Designing a nanobody against a Bacillaceae site-specific integrase

The target is a site-specific integrase from Bacillaceae: MEGIKSEIGTRQERKKALMLQVLPALMGKIDTLTLIGVRDKTILLLGFALANRRSELVSINIEDLEINDFGMGVRVRETKNDLIKGVVYTYNEFCPVKATKEWIKISKITTGALFRSIDRHGNIKERLSDKSVALIIKKYIGELGMDANDFAAHSLRSGLSSSAAMMGITEIAIMKQTGHKTREMVDRYVQAGLRYKNNASSILKNL

The starting nanobody, numbered sequentially along its chain, is: DVQLQASGGGSVQAGGSLRLSCVASQNISDLFAMGWYRQVPGSQRERVALIKDDTTRYAGSVEGRFTISRDNAKNSIYLQMNNLKPEDSAVYYCRALKKKSYWGQGTQVTVSS

In silico complex, binder last:
Amino acid sequence: MEGIKSEIGTRQERKKALMLQVLPALMGKIDTLTLIGVRDKTILLLGFALANRRSELVSINIEDLEINDFGMGVRVRETKNDLIKGVVYTYNEFCPVKATKEWIKISKITTGALFRSIDRHGNIKERLSDKSVALIIKKYIGELGMDANDFAAHSLRSGLSSSAAMMGITEIAIMKQTGHKTREMVDRYVQAGLRYKNNASSILKNL
Amino acid sequence: DVQLQASGGGSVQAGGSLRLSCVASQNISDLFAMGWYRQVPGSQRERVALIKDDTTRYAGSVEGRFTISRDNAKNSIYLQMNNLKPEDSAVYYCRALKKKSYWGQGTQVTVSS
């Protein structure tokens, strides 16, 4: 009798999406009277808003950022064509652009890795590892009293997608934010012109 | 390094008020943020109030009763504590963030029934 073959590289149980409604409580656990807290708030807000994979998030350099009147463009280096994702000003305490500006201001980072490890003495070190994104999420989820094992770095990406879909953001806008391509020959000019229009990160405005 | 001096603690009956002060050794306009924490013996310190620029935040247990404020000319922040309850009894600490975090010495607040 042939048994069930083991599945390659996957578990059946998916990690939970970090839904929009959880963000205020989660942010309330982050102590922004610490350097680590300012970094962690920025990681979570920007990671949610970009819907980046953890590797993409930690790969962001200062040079990949373009701040303008609409928000912030962020270059994603994983694609053959340079994909620029946008996040918009939300004009509340959950603004990913404001959080990024504040992190840059206090850290005084001028070049290279945006997100860096911080030692026990408060010194900013090298590029943050991608494992650290999952650990940061689990830390604050655990402080809420929720089961940290239910969450991982992918929870940010799935959280944006699911929350935006529930709020009626179009599938096309969600796909643009997550970087899924059903149309490989999208004109870069058209994409740049639409980057901030109905941007999926706008759901942070409803907090 | 930033040095912080907290004062204004004392004993008060429930329903009373106290005002804590925290004086910094440098211009508080150069600090990223400041706030107040409290600690009951055997527990971790909890943040009760934060002020950054013109934005204030409070722990839910004190919201509506406590007010944090700032006076740049005196390099000070304050915590006005109204309608005090016995559960507000703790050692209160001020804290500042520049690039690193700095603590003040504690000041005891005791609220009797």

All structures and binding effects here are computed predictions and should not be taken as experimental findings.

The binder's G35, in CDR1, just grazes the target's L33. Is G35D likely to hurt the interaction? Yes, the prediction is far worse, and the variant has no reliable placement on the target. Glycine has no side chain, so aspartate may crowd this spot while bringing a charge up against a hydrophobic leucine.

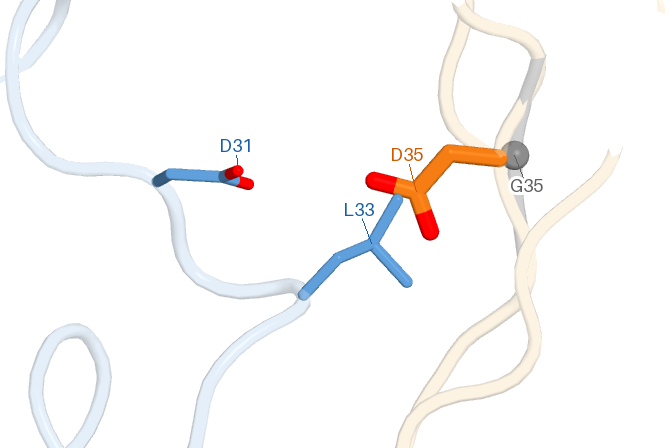
G35D overlaid on the parent's pose, with the old residue in gray, the new one in orange and the target's D31 and L33 in blue. Each close-up shows one of several predicted models, with close polar atoms joined by dashes; the text goes by what most predictions agree on, which may be fewer bonds.

Nearby in CDR1, A33 lightly touches the target's T32 and L33. Is A33S predicted to improve on the parent sequence? No, it is a large step backward, with no dependable model of the complex. Serine adds only a hydroxyl, which may be poorly accommodated here, though such faint contacts hardly explain so big a loss.

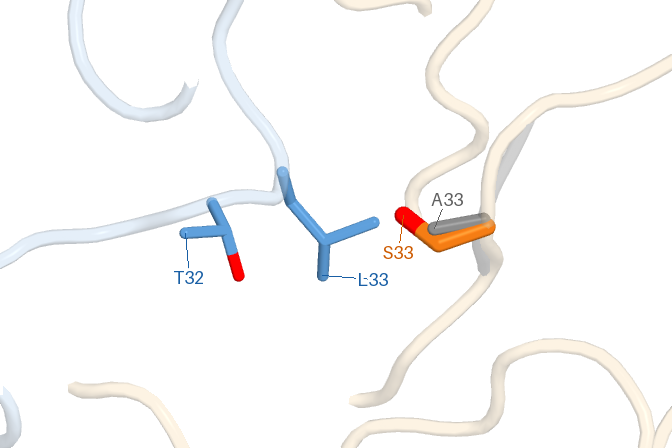
A33S overlaid on the parent's pose, beside the target's T32 and L33.

In CDR3, L97 rests against the target's L33, T34 and I106. Might the L97W variant be expected to bind more poorly? Yes, much poorer binding is expected, and its position on the target becomes uncertain. Tryptophan is also hydrophobic, but its broad, rigid rings probably cannot fit where leucine does.

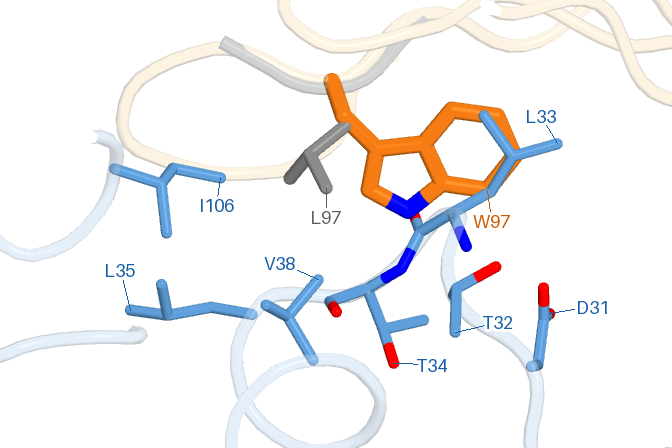
L97W overlaid on the parent's pose, among target residues including L33, T34 and I106.

K100, also in CDR3, brushes the target's H121 and N123. Is the K100E version a better binder than the parent sequence? No, it is predicted to be far poorer, with no convincing binding arrangement. Reversing the charge may be the cause, although the lysine has no salt bridge with the target to lose.

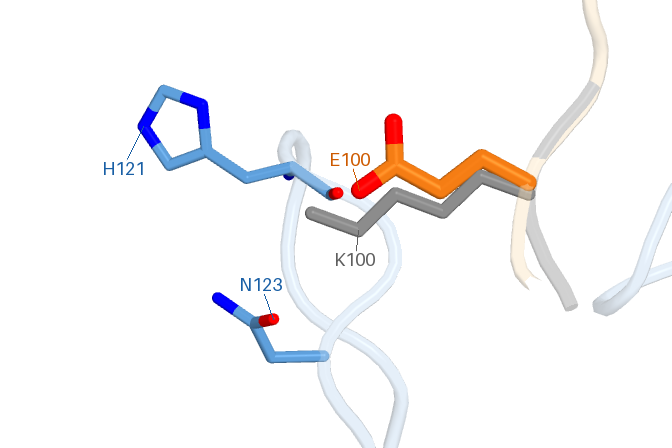
K100E overlaid on the parent's pose, near the target's H121 and N123.

The next CDR3 residue, S101, hydrogen bonds to the backbone of the target's L33. If the binder carried S101Q, would binding get stronger? No, it is predicted to weaken sharply, leaving the docking in doubt. Glutamine can form hydrogen bonds too, but it likely reaches too far for a backbone that short serine already meets.

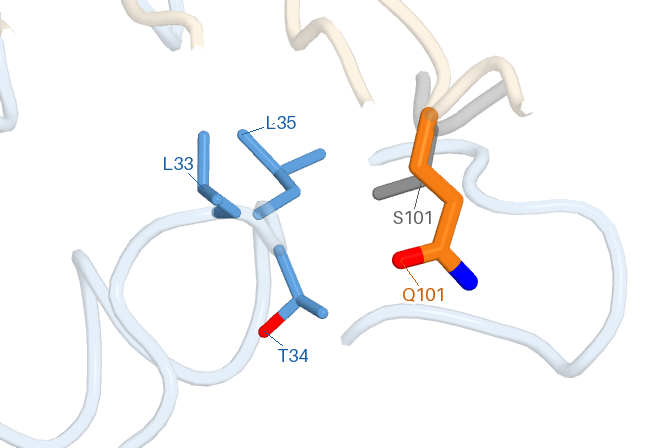
S101Q beside the target's L33, T34 and L35.

The parent sequence still has G35, with its faint contact to the target's L33. Should we worry that G35I might disrupt binding? Yes, binding is predicted to worsen greatly, and no trustworthy complex emerges. Since a hydrophobic side chain fares as badly as a charged one, lack of room is the simplest explanation for both.

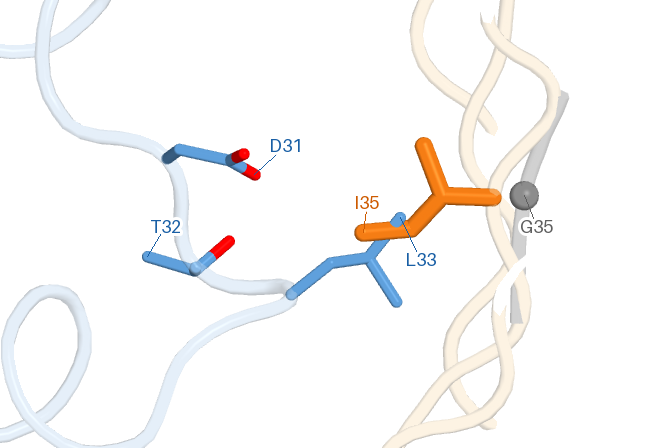
G35I overlaid on the parent's pose, near the target's D31, T32 and L33.

F32 in CDR1 lies against V38, E102 and I106, all on helices of the target. Is F32G likely to hurt the interaction? Yes, the predicted damage is severe, and the nanobody has no clear position. Removing the ring presumably uncovers the valine and isoleucine, and glycine may also loosen the loop.

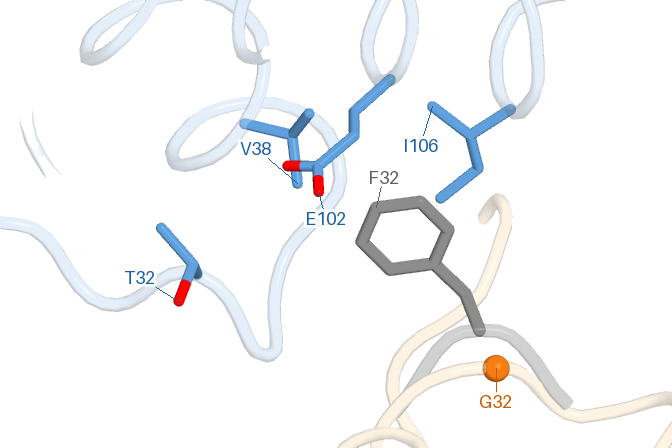
F32G overlaid on the parent's pose, with the target's T32, V38, E102 and I106.

K99 in CDR3 makes only glancing contact with the target's L35, I106 and S107. Is K99R predicted to improve on the parent sequence? Yes, it is an improvement, and this variant becomes the new parent. Arginine keeps those light contacts and also reaches the target's K108 and I124. Its broader tip may cover more surface while preserving the positive charge, though no single strong contact accounts for the gain.

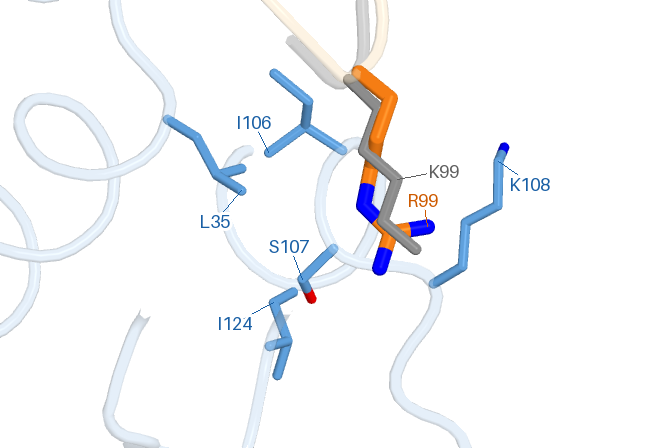
K99R among the target's L35, I106, S107, K108 and I124.

With R99 in place, the binder's F32 still covers the target's V38, E102 and I106. Might F32I be expected to bind more poorly? Yes, far poorer binding is expected, without a credible docked structure. Hydrophobicity alone seems insufficient: shorter, branched isoleucine probably cannot span the surface that a flat ring does.

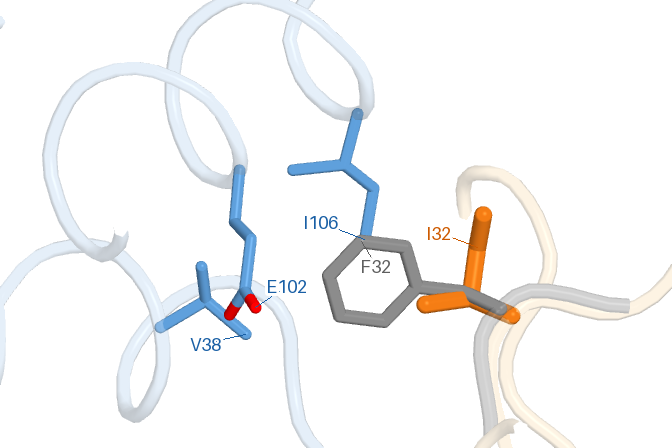
F32I facing the target's V38, E102 and I106.

The binder's K100 sits at the edge of the target's H121 and N123. Is the K100R version a better binder? No, the two are predicted to be on par, so lysine stays. Arginine makes the same faint contacts. Its tolerance, set against the result with glutamate, suggests that a long, positive side chain suits this position.

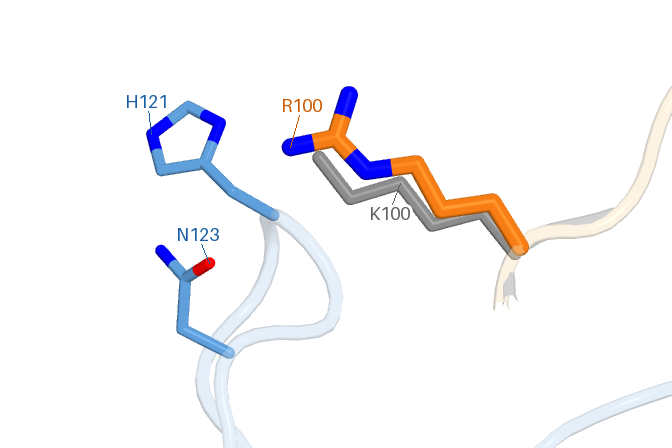
K100R near the target's H121 and N123.

R95 in CDR3 forms a salt bridge with the target's D31. If the binder carried R95P, would binding get stronger? No, predicted binding stays about the same, and R95 is retained. Proline gives up the salt bridge and only skims the target's L33. Meanwhile, the binder's R47 gains hydrogen bonds to the backbone of the target's G28 and I30, which may compensate, and the binder's K52 moves near the like-charged K41 of the target. This salt bridge appears replaceable.

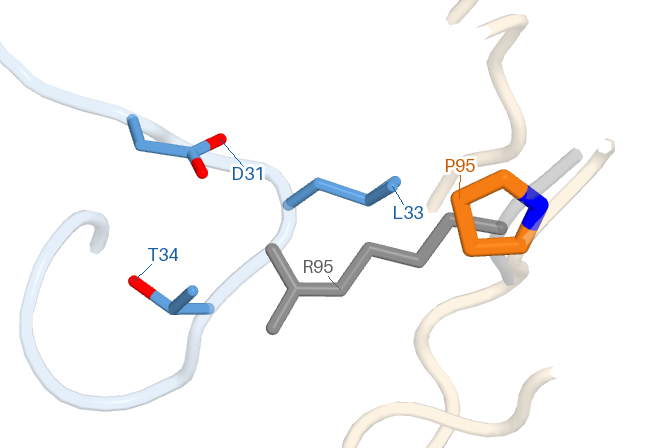
R95P with the target's D31, L33 and T34.

The ring of the binder's F32 meets the target's E102 as well as V38 and I106. Should we worry that F32Y might disrupt binding? No, it seems to leave predicted binding alone, and the parent keeps phenylalanine. Tyrosine preserves the packing and adds a hydrogen bond to E102, while the binder's R57 stops packing against the target's E93. The extra bond brings no net benefit. Taken with glycine and isoleucine, this points to the aromatic ring as the feature that matters.

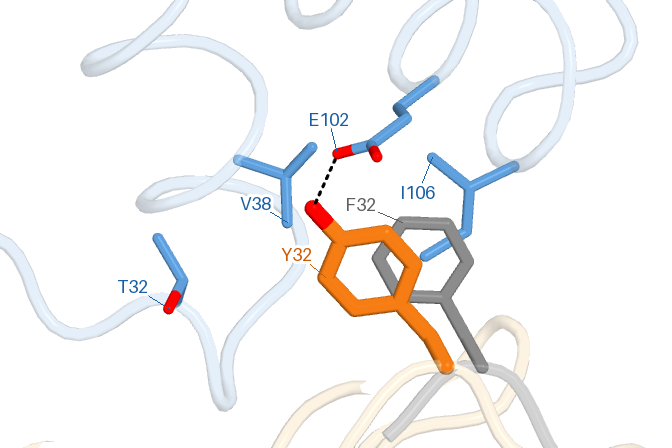
F32Y against the target's T32, V38, E102 and I106.

The binder's L97 bridges the target's loop residues L33 and T34 and its helical I106. Is L97G likely to hurt the interaction? Yes, predicted binding is worse. Glycine retains only a trace of contact with L33, and the nanobody shifts. Its Y37 loses a hydrogen bond to the target's D31 and its packing on L33, and its R47 loses a salt bridge with D31. The binder's F32 now meets L33 and its D53 pairs with the target's K105, but these gains fall short. Leucine likely helps hold the framework in register with the target's loop.

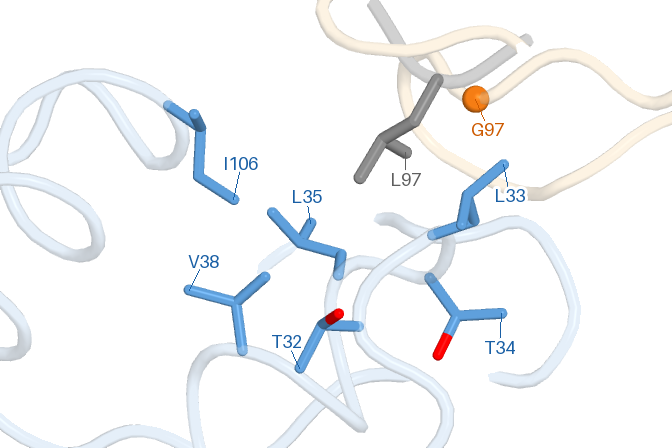
L97G with target residues including L33, T34 and I106.

The parent's L97 fills that same space among the target's L33, T34 and I106. Is L97N predicted to be an improvement? No, it is a major step backward, with no reliable complex. Asparagine is close to leucine in size, but its amide is probably costly to bury against hydrophobic residues. That could be why it fares worse than the gap left by glycine.

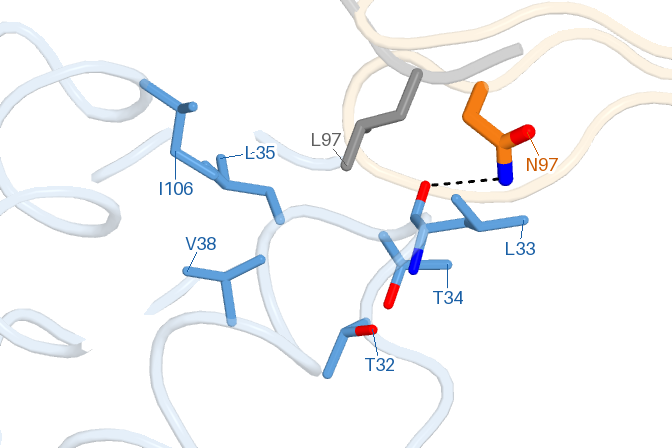
L97N among target residues including L33, T34 and I106.

The binder's K100 still has only its slight contact with the target's H121 and N123. Might K100Y be expected to bind more poorly? Yes, much poorer binding is expected, and the placement is uncertain. Lysine and arginine are tolerated while glutamate and tyrosine are not, which fits a preference for positive charge. The contacts themselves do not show why.

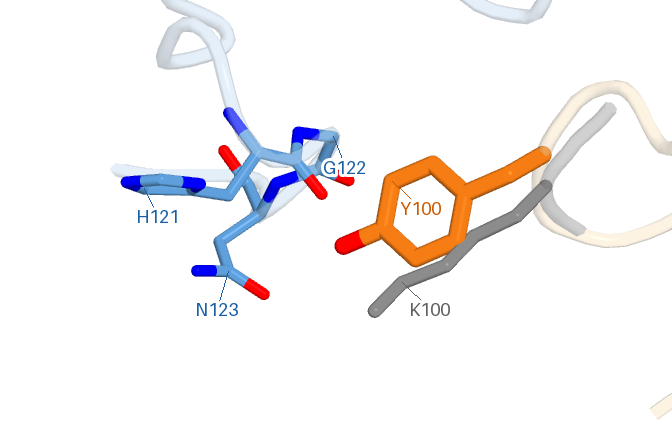
K100Y overlaid on the parent's pose, near the target's H121, G122 and N123.

G35 of the binder grazes the target's L33, and the parent sequence now includes K99R. Is G35D a better binder in this background? No, it is again predicted to be far poorer, with no convincing placement. The substitution in CDR3 apparently does nothing to make room here.

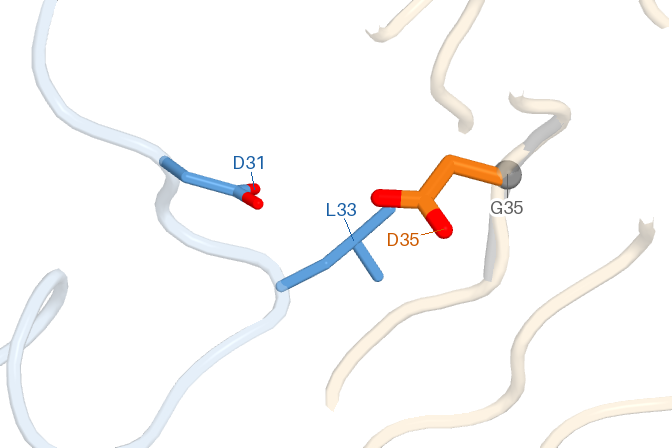
G35D overlaid on the K99R parent's pose, beside the target's D31 and L33.

R57 in CDR2 leans on the target's E93 and forms a salt bridge with it. If the binder carried R57E, would binding get stronger? Yes, it is predicted to get much stronger, and the variant becomes the parent sequence. Glutamate leaves E93 and lightly touches the target's K41, while the binder's D53 gains a salt bridge with the target's K105. A more negative CDR2 may suit these lysines, and releasing E93 may let the loop settle more favorably. The D53 pairing also appears with L97G, so it does not guarantee a gain by itself.

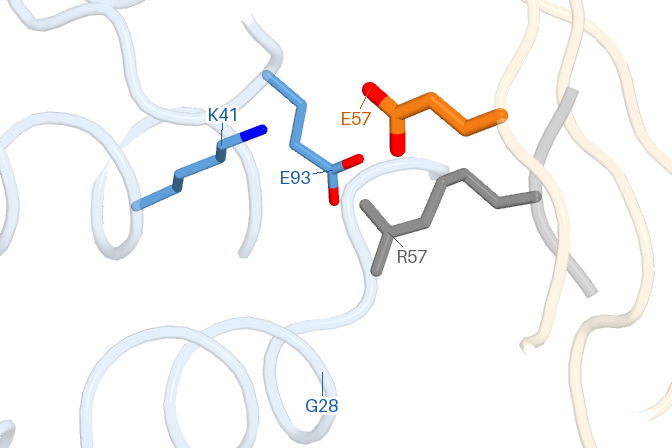
R57E with the target's G28, K41 and E93.

In the parent carrying K99R and R57E, L97 still nestles against the target's L33, T34 and I106. Should we worry that L97W might disrupt binding here? Yes, binding is predicted to worsen drastically, and the docking is again unreliable. Improvements elsewhere do not seem to make space for the larger side chain.

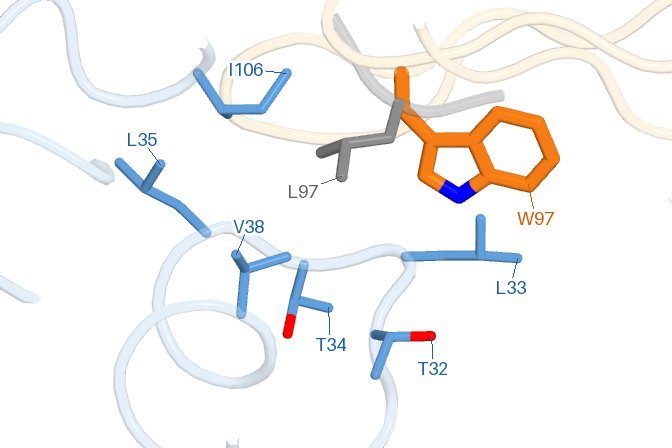
L97W overlaid on the parent's pose, among target residues including L33, T34 and I106.

The best design combines K99R and R57E, and is predicted to bind far better than the starting nanobody, with a confidently modelled interface. In this complex, R99 lies against the target's L35 and hydrogen bonds to the backbone of I106 and S107.

Its sequence is: DVQLQASGGGSVQAGGSLRLSCVASQNISDLFAMGWYRQVPGSQRERVALIKDDTTEYAGSVEGRFTISRDNAKNSIYLQMNNLKPEDSAVYYCRALKRKSYWGQGTQVTVSS

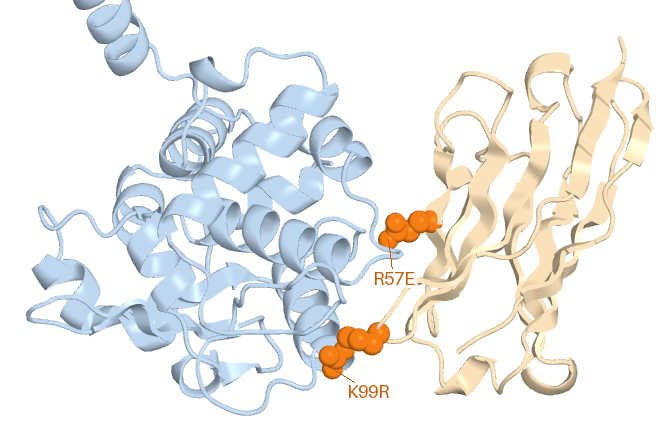
The whole final complex, with the target in pale blue, the binder in pale orange and the side chains that differ from the start as orange spheres.

The predictions favor a binder that closely surrounds the target's loop from D31 to T34. The binder's Y37, R47, L50 and L97 pack around L33, and a short serine at 101 bonds to its backbone. Y37, R47 and R95 engage the target's D31, although R95 can give way to proline at little predicted cost. On the neighboring helices, the target's V38 and I106 call for an aromatic ring at binder position 32, either phenylalanine or tyrosine, and leucine at 97 offers the best size and hydrophobicity of the residues tried.

Around this core, the predictions favor arginine at binder position 99, lysine or arginine at 100, and glutamate at 57, with the binder's K52 and D53 pairing with the target's E102 and K105. They argue against adding a side chain at G35, putting serine at 33, lengthening S101, removing the ring at 32 or the positive charge at 100, and making L97 bulky, tiny or polar.